The target is a NUDIX hydrolase from Actinomycetota.

Target sequence: MSAPPDAEVQAAGGVVVRWSDDVLELLLCHRPRYDDWSFPKGKLDAGETHADAARREILEETGLDVELGAALPSVYYRDAKGRSKAVRYWVATVSAGTFVPNPEVDEIRWVPPDEALRLLSYIHDRRLVPAAVEVASVTG

Starting nanobody, numbered sequentially along the chain: DVQLVESGGGLVQPGGSLRLSCAASESILKLNALAWYRQGPGEQRELVAVISEDGFTLYADSVKGRFTISRDNAKNMVYLLMSNLRPEDTAVYYCNRLGYGPWGQGTQVTVSS

This is the structural model for those sequences.
Amino acid sequence: MSAPPDAEVQAAGGVVVRWSDDVLELLLCHRPRYDDWSFPKGKLDAGETHADAARREILEETGLDVELGAALPSVYYRDAKGRSKAVRYWVATVSAGTFVPNPEVDEIRWVPPDEALRLLSYIHDRRLVPAAVEVASVTG
Amino acid sequence: DVQLVESGGGLVQPGGSLRLSCAASESILKLNALAWYRQGPGEQRELVAVISEDGFTLYADSVKGRFTISRDNAKNMVYLLMSNLRPEDTAVYYCNRLGYGPWGQGTQVTVSS
Repeated sequence: MSAPPDAEVQAAGGVVVRWSDDVLELLLCHRPRYDDWSFPKGKLDAGETHADAARREILEETGLDVELGAALPSVYYRDAKGRSKAVRYWVATVSAGTFVPNPEVDEIRWVPPDEALRLLSYIHDRRLVPAAVEVASVTG
Repeated sequence: DVQLVESGGGLVQPGGSLRLSCAASESILKLNALAWYRQGPGEQRELVAVISEDGFTLYADSVKGRFTISRDNAKNMVYLLMSNLRPEDTAVYYCNRLGYGPWGQGTQVTVSS
């Protein structure tokens, strides 16, 4: 992927999907600190690739091991401190694990895409929903 | 079970305009989001525009600035106003709930001189 690495903050995450009775569902995380709903993501550690960071952050936040599928368009915005931030996302599927509430994420939900678009707290996350649906449908 | 019926397609010259309609069988206030998709000959179906019940909109880059999605809650309608049409906009256009349900028959838009 040719996205420029010029953002001050580099992060990665995933739109984790599953099929339940032929209905596509997306995993959303509730963060008690902000009282918001978002996709699991976090900052890269030193020396880490974006893909490795995505898997690690999903595991840390949700307890779920995932296989990464297709990459989604990168997301750019300014964080709460005004720093430029680039987040790389993948569509991902669960290979193992079970959610355990933790201080960063106290609830997850699996929801259909139209409900995800309503529930997600941030416009930059909402923009990922149609792309994730398209990618999941083509690869399925 | 919401049924969505597309209409308003037709033959139009390059640079012309059309308005597509999506009629819902139930109140669109109960729907979280509606989207327009299109499929050209031999192509994959692609997203064109999304509108959510709270007014969020999203457009494909290829139509941004030329197409406008809107909703009329009183009439249970979602519209796609297409302006400055180009031959590459030729496709069958579909309205769908973004999260699945059966695809309708669609409405054909043909942009040809």

All structures and effects on binding here are computed predictions, and none has been measured.

## Mutant 1: L98->Y

In the starting nanobody, CDR3 residue L98 rests against L117 on a target helix. The swap to tyrosine ranks worse, so the starting design remains the template, the best design so far. The mutant has no reliable binding pose, possibly because this site cannot accommodate a rigid ring with a polar tip.

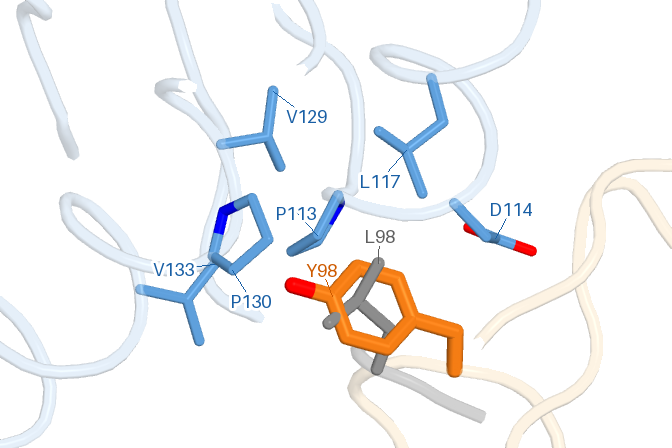
L98->Y near target P113, L117 and V133, with the old side chain gray, the new one orange and target residues blue. Only one of the repeated predictions is pictured each time, with dashes for its possible hydrogen bonds; only those that persist from model to model count as bonds in the text.

## Mutant 2: L29->I

L29, in CDR1, makes no consistent contact with the target. Isoleucine is predicted to be harmless but no improvement, and the template is unchanged. I29 also stays off the interface, as expected for so conservative a swap.

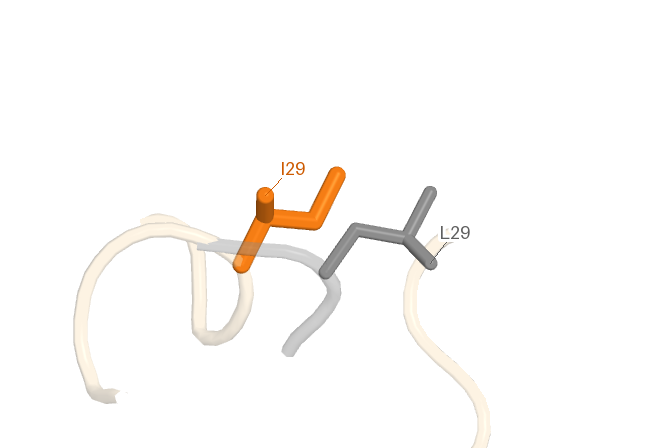
L29->I, with no target residue close enough to draw.

## Mutant 3: G101->R

G101, in CDR3, has no lasting hold on the target. Arginine ranks better, and this mutant becomes the template.

R101 lies against target W19 and D22, forms a salt bridge with D22 and hydrogen-bonds to the backbone of D21, while its own backbone bonds to that of D22. A long, positive side chain suits an acidic loop flanked by an aromatic ring, which probably explains the gain. Framework L47 also gains packing and a backbone hydrogen bond with target E134, although binder E46 now sits near that like charge.

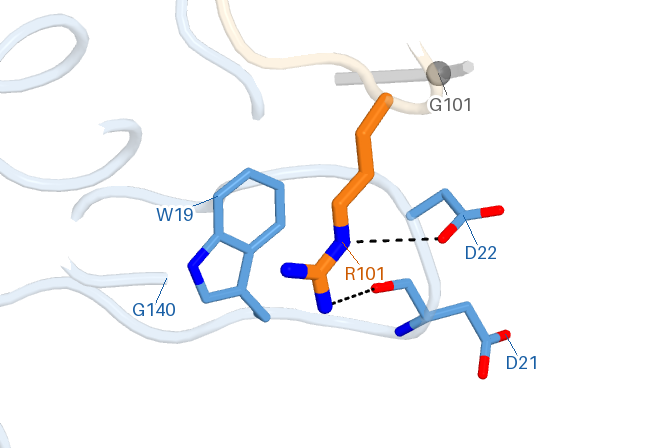
G101->R beside target W19, D21 and D22, with the old binder laid onto the new pose.

## Mutant 4: L31->I

CDR1 residue L31 has no regular partner on the target. This swap ranks about the same as the template and is not kept. I31 finds no partner either, so the altered branching seems to matter little.

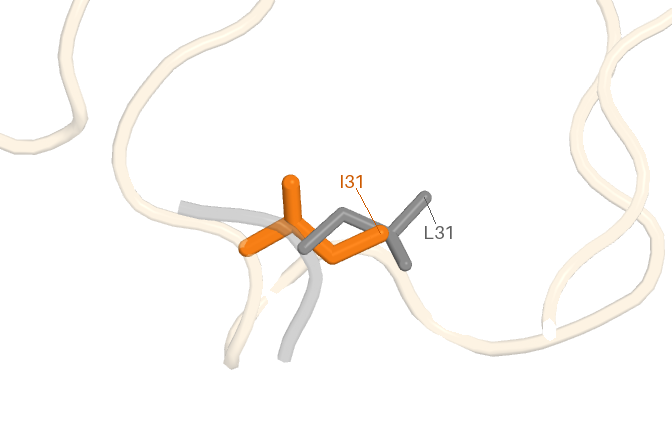
L31->I, with no target residue within drawing range.

## Mutant 5: N32->F + R101->G

In CDR1, N32 touches and hydrogen-bonds to target D114, while R101 holds the target's W19, D21 and D22. The pair is predicted to impair binding and is dropped.

F32 only grazes D114, and G101 makes no stable contact. Binder G99 also loses a backbone hydrogen bond with target L24, and L47 stops packing against E134. Undoing the arginine is a plausible cause, but the phenylalanine may contribute.

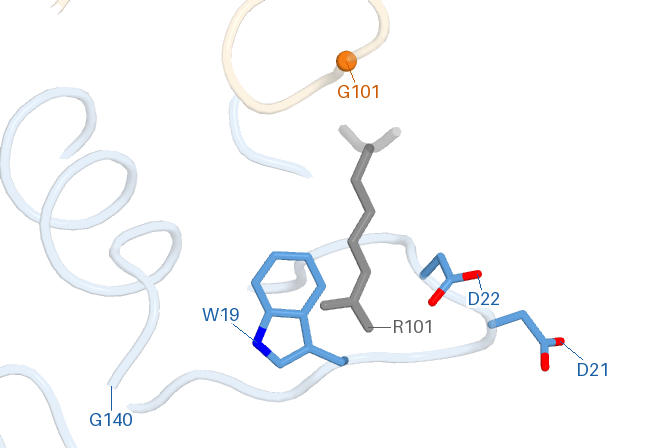
R101->G near target W19, D21 and D22.

## Mutant 6: Y100->N

The template's Y100, in CDR3, leans on V23 in a target strand. Asparagine ranks far worse and is not retained. No dependable pose emerges, perhaps because a small polar side chain cannot cover the valine as the ring does.

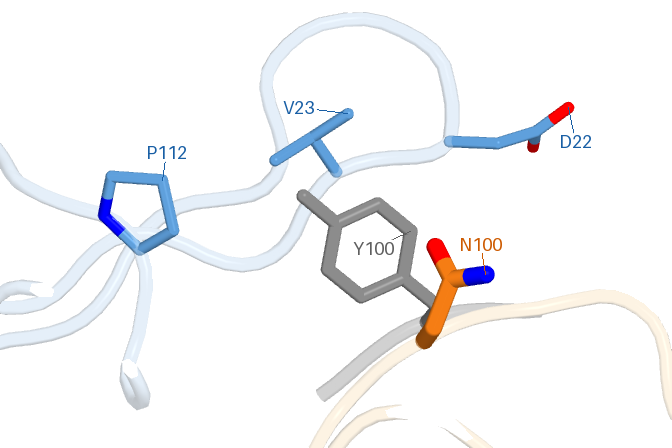
Y100->N near target D22, V23 and P112.

## Mutant 7: N32->Y + R101->Y

These swaps replace N32, which bonds to target D114, and R101, which pairs with target D22. Together they are predicted to be harmful, and the template stands.

Y32 scarcely reaches D114, Y101 has no persistent contact, and the backbone bond from binder G99 to target L24 disappears. The lost positive charge beside the acidic loop may be responsible, though this mutant cannot separate the two swaps.

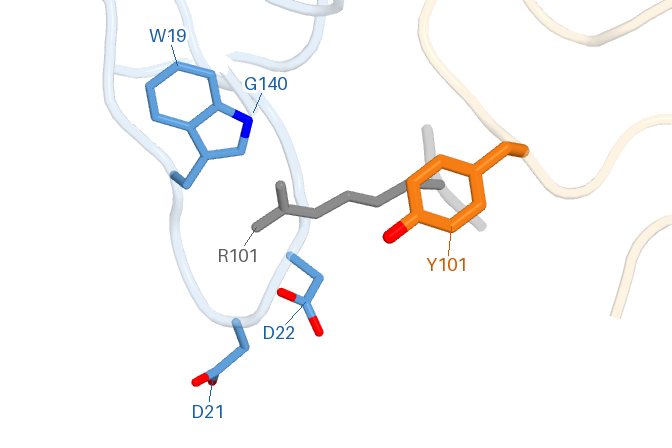
R101->Y beside target W19, D21 and D22.

## Mutant 8: N32->Y + L58->V + G99->K

In the template, N32 contacts target D114, CDR2 residue L58 lies against R127 and P130, and G99 bonds to L24 through the backbone. The combination ranks far worse and is discarded.

Its pose is too uncertain to assign contacts. Valine may fall short of the helix, or lysine may crowd the backbone pairing, but no single swap can be blamed.

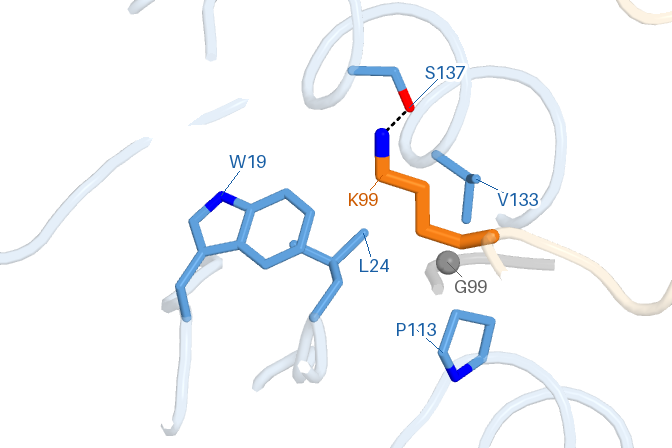
G99->K among target W19, L24, P113 and V133.

## Mutant 9: V50->D + Y100->M

V50, in CDR2, sits against target P130, and Y100 against target V23. The predicted effect on binding is very harmful, so neither swap is kept. The mutant has no well-defined pose. Placing a charge against a nonpolar proline is likely costly, and methionine may be a poor substitute for the ring.

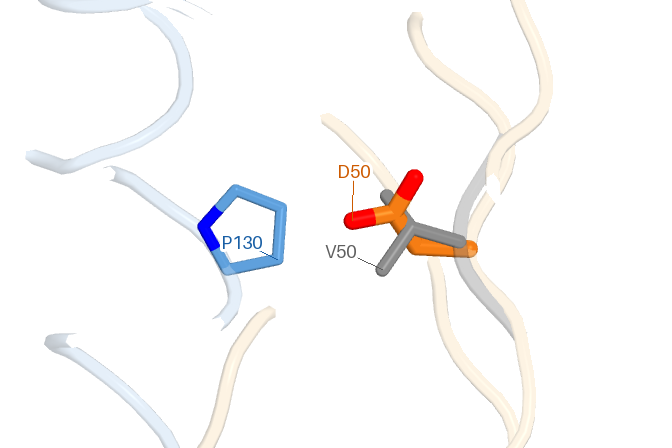
V50->D near target P130, with the mutant laid onto the template's pose.

## Mutant 10: L31->Y + F56->T + R101->H

L31 is free of steady contacts, F56 in CDR2 covers target L117, I123, R126 and R127, and R101 engages the acidic loop. This mutant ranks far below the template and is set aside.

It cannot be placed reliably on the target. Threonine offers much less nonpolar surface than phenylalanine, and histidine is shorter than arginine and mostly neutral, so two anchors may weaken at once.

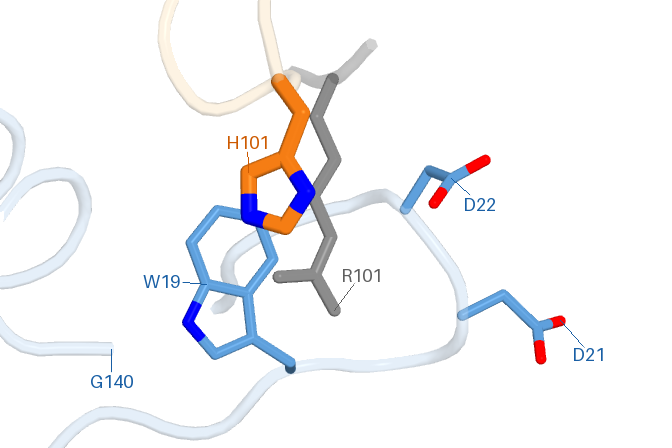
R101->H near target W19, D21 and D22.

## Mutant 11: N32->F + T57->P + R101->P

N32 bonds to target D114, T57 in CDR2 has no consistent contact, and R101 grips target D22 through both side chain and backbone. The swaps are predicted to impair binding severely, leaving the template in place.

Again the pose is unresolved. Proline lacks both arginine's charge and a backbone NH, and at position 57 it could distort the strand between binder F56 and L58. The individual costs are unknown.

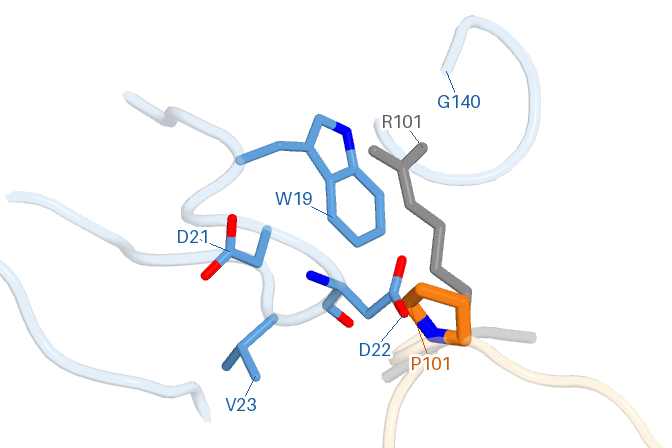
R101->P near target W19, D21, D22 and V23, with the mutant superimposed on the template's pose.

## Mutant 12: A33->Y + E53->D

A33, in CDR1, lies against target D114, and E53, in CDR2, forms a salt bridge with target R118. The pair ranks far worse and is not carried forward. With no trustworthy pose, the cause is uncertain: tyrosine may not fit alanine's space, and aspartate may not reach R118.

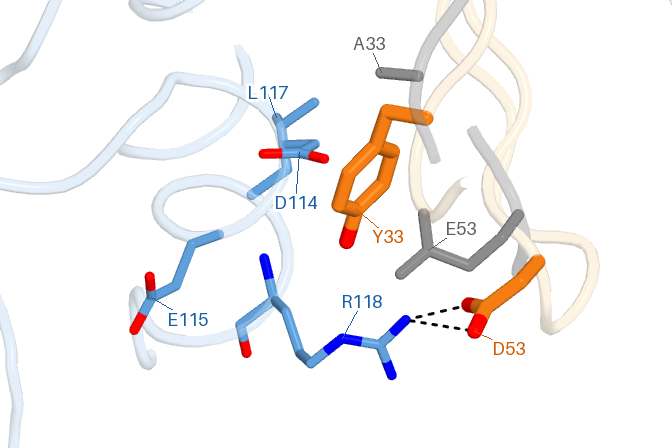
A33->Y + E53->D beside target D114, E115, L117 and R118.

## Mutant 13: R101->Y

Here only R101, the partner of target W19, D21 and D22, changes. Tyrosine is predicted to be harmful, and the template keeps its arginine.

Y101 does not engage the loop, and binder G99 loses its bond to target L24. New contacts from binder N32 to target E115 and from L98 to L117 evidently do not compensate. This swap alone could therefore account for mutant 7, and the site appears to favor a positive charge over bulk.

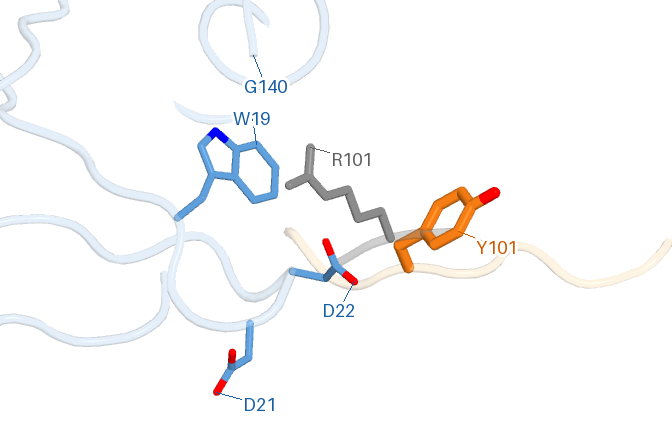
R101->Y next to target W19, D21 and D22.

## Mutant 14: G99->T

G99 pairs its backbone with that of target L24. Threonine ranks far worse, so glycine stays.

T99 rests on target P112 and P113 and no longer bonds to L24. Binder L98 shifts from target V133 to L117, and Y100 leaves V23. A branched side chain here seems to push CDR3 away from the target strand, at a cost the new packing does not repay.

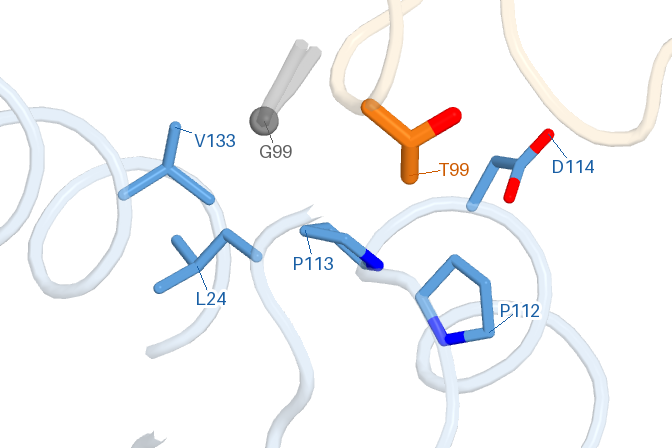
G99->T among target L24, P112, P113 and V133.

## Mutant 15: L31->N + L58->Y

L31 has no stable contact, while L58 touches target R127 and P130. The pair is predicted to be very helpful and becomes the new template.

N31 brushes target D114 and R118, and Y58 lies on P130 without retaining the R127 contact. Binder F56 now reaches P130 too, while N32 stops packing against D114. Aromatic rings stack well on proline, and asparagine suits a charged surface better than leucine. Either could contribute, but these modest contact changes do not fully explain so large a gain.

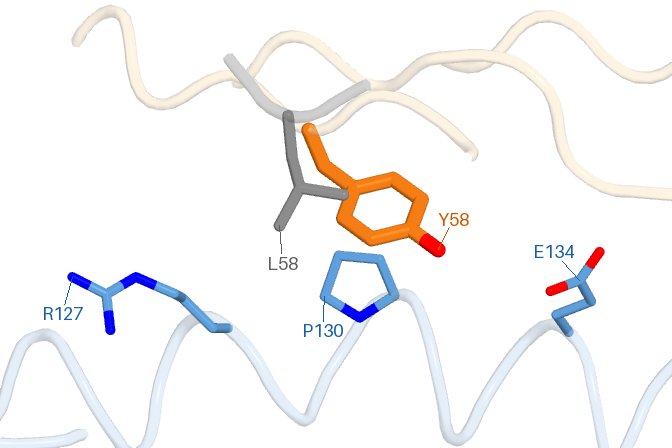
L58->Y beside target R127, P130 and E134.

## Mutant 16: I28->S + N32->R + E53->D

In the new template, I28 in CDR1 and E53 have no steady target contact, and N32 only skims target D114. This mutant ranks better and takes over as the template.

S28 and D53 remain off the interface, and R32 hardly touches D114. The gains lie elsewhere: binder A33 makes a backbone hydrogen bond to D114, R97 in CDR3 forms a salt bridge with it, and F56 regains target R127. Added positive charge near D114 or a subtle loop adjustment may help, but no swap is isolated. The acceptance of D53 casts suspicion on A33->Y in mutant 12, although that template had a salt bridge at position 53 to lose.

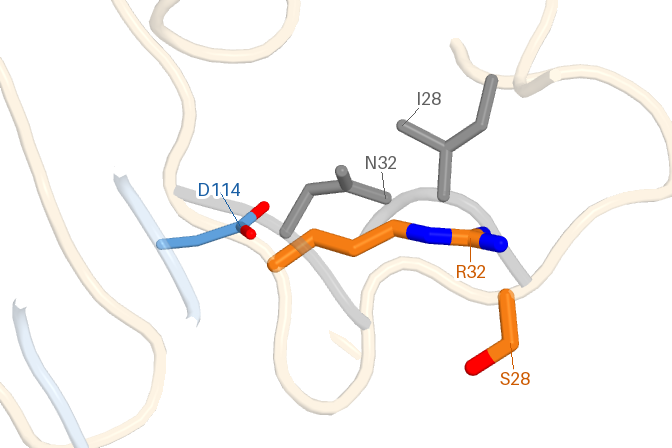
N32->R and I28->S, shown with target D114.

## Mutant 17: V50->W + G99->A

V50 contacts target P130, and G99 makes the backbone bond to target L24. These swaps are predicted to impair binding greatly and are not kept. No convincing pose is found. Tryptophan may overfill the space beside P130, and even a methyl group at position 99 may disturb the backbone pairing.

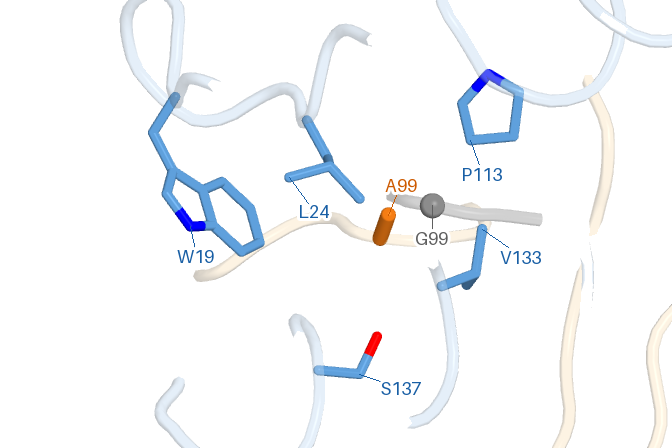
G99->A near target W19, L24, P113 and V133.

## The best design and the target's preferences

Mutant 16 is the best design overall, carrying I28->S + L31->N + N32->R + E53->D + L58->Y + G101->R. It ranks far better than the starting nanobody, and its interface is predicted with confidence.

Final sequence: DVQLVESGGGLVQPGGSLRLSCAASESSLKNRALAWYRQGPGEQRELVAVISDDGFTYYADSVKGRFTISRDNAKNMVYLLMSNLRPEDTAVYYCNRLGYRPWGQGTQVTVSS

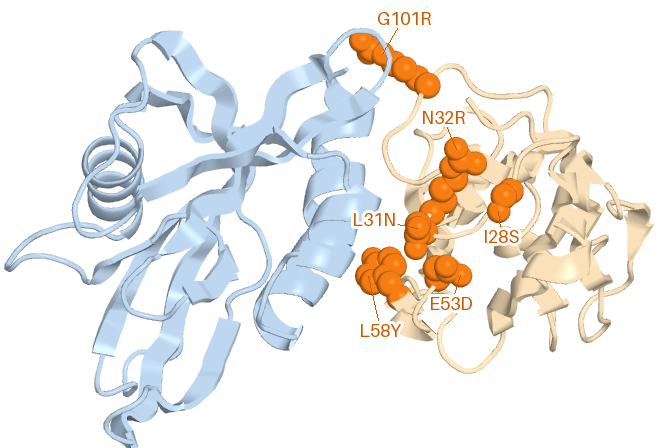
The final complex, with the target pale blue, the binder pale orange and side chains that differ from the start as orange spheres.

At the target's acidic loop and adjoining strand, the predictions favor a long, positive side chain at binder position 101, a ring at 100 against V23, and glycine at 99 for backbone pairing with L24. Single swaps support each of these choices. They also favor leucine over tyrosine at 98, which in the final design meets target P113 and V133.

On the target's helices, the favored surface is largely nonpolar. Binder F56 spans L117, I123, R126, R127 and P130, while L47, V50 and Y58 gather around P130. Polar contacts border this patch: binder D54 pairs with target R126, R97 with D114, and backbone hydrogen bonds link N31 with R118, A33 with D114 and L47 with E134.

The predictions argue against losing arginine at 101, enlarging glycine at 99, or placing a small polar residue at 100. Less certainly, because the swaps come in combinations, they disfavor bulk at 33, charge or bulk at 50, smaller side chains at 56 and 58, and proline at 57.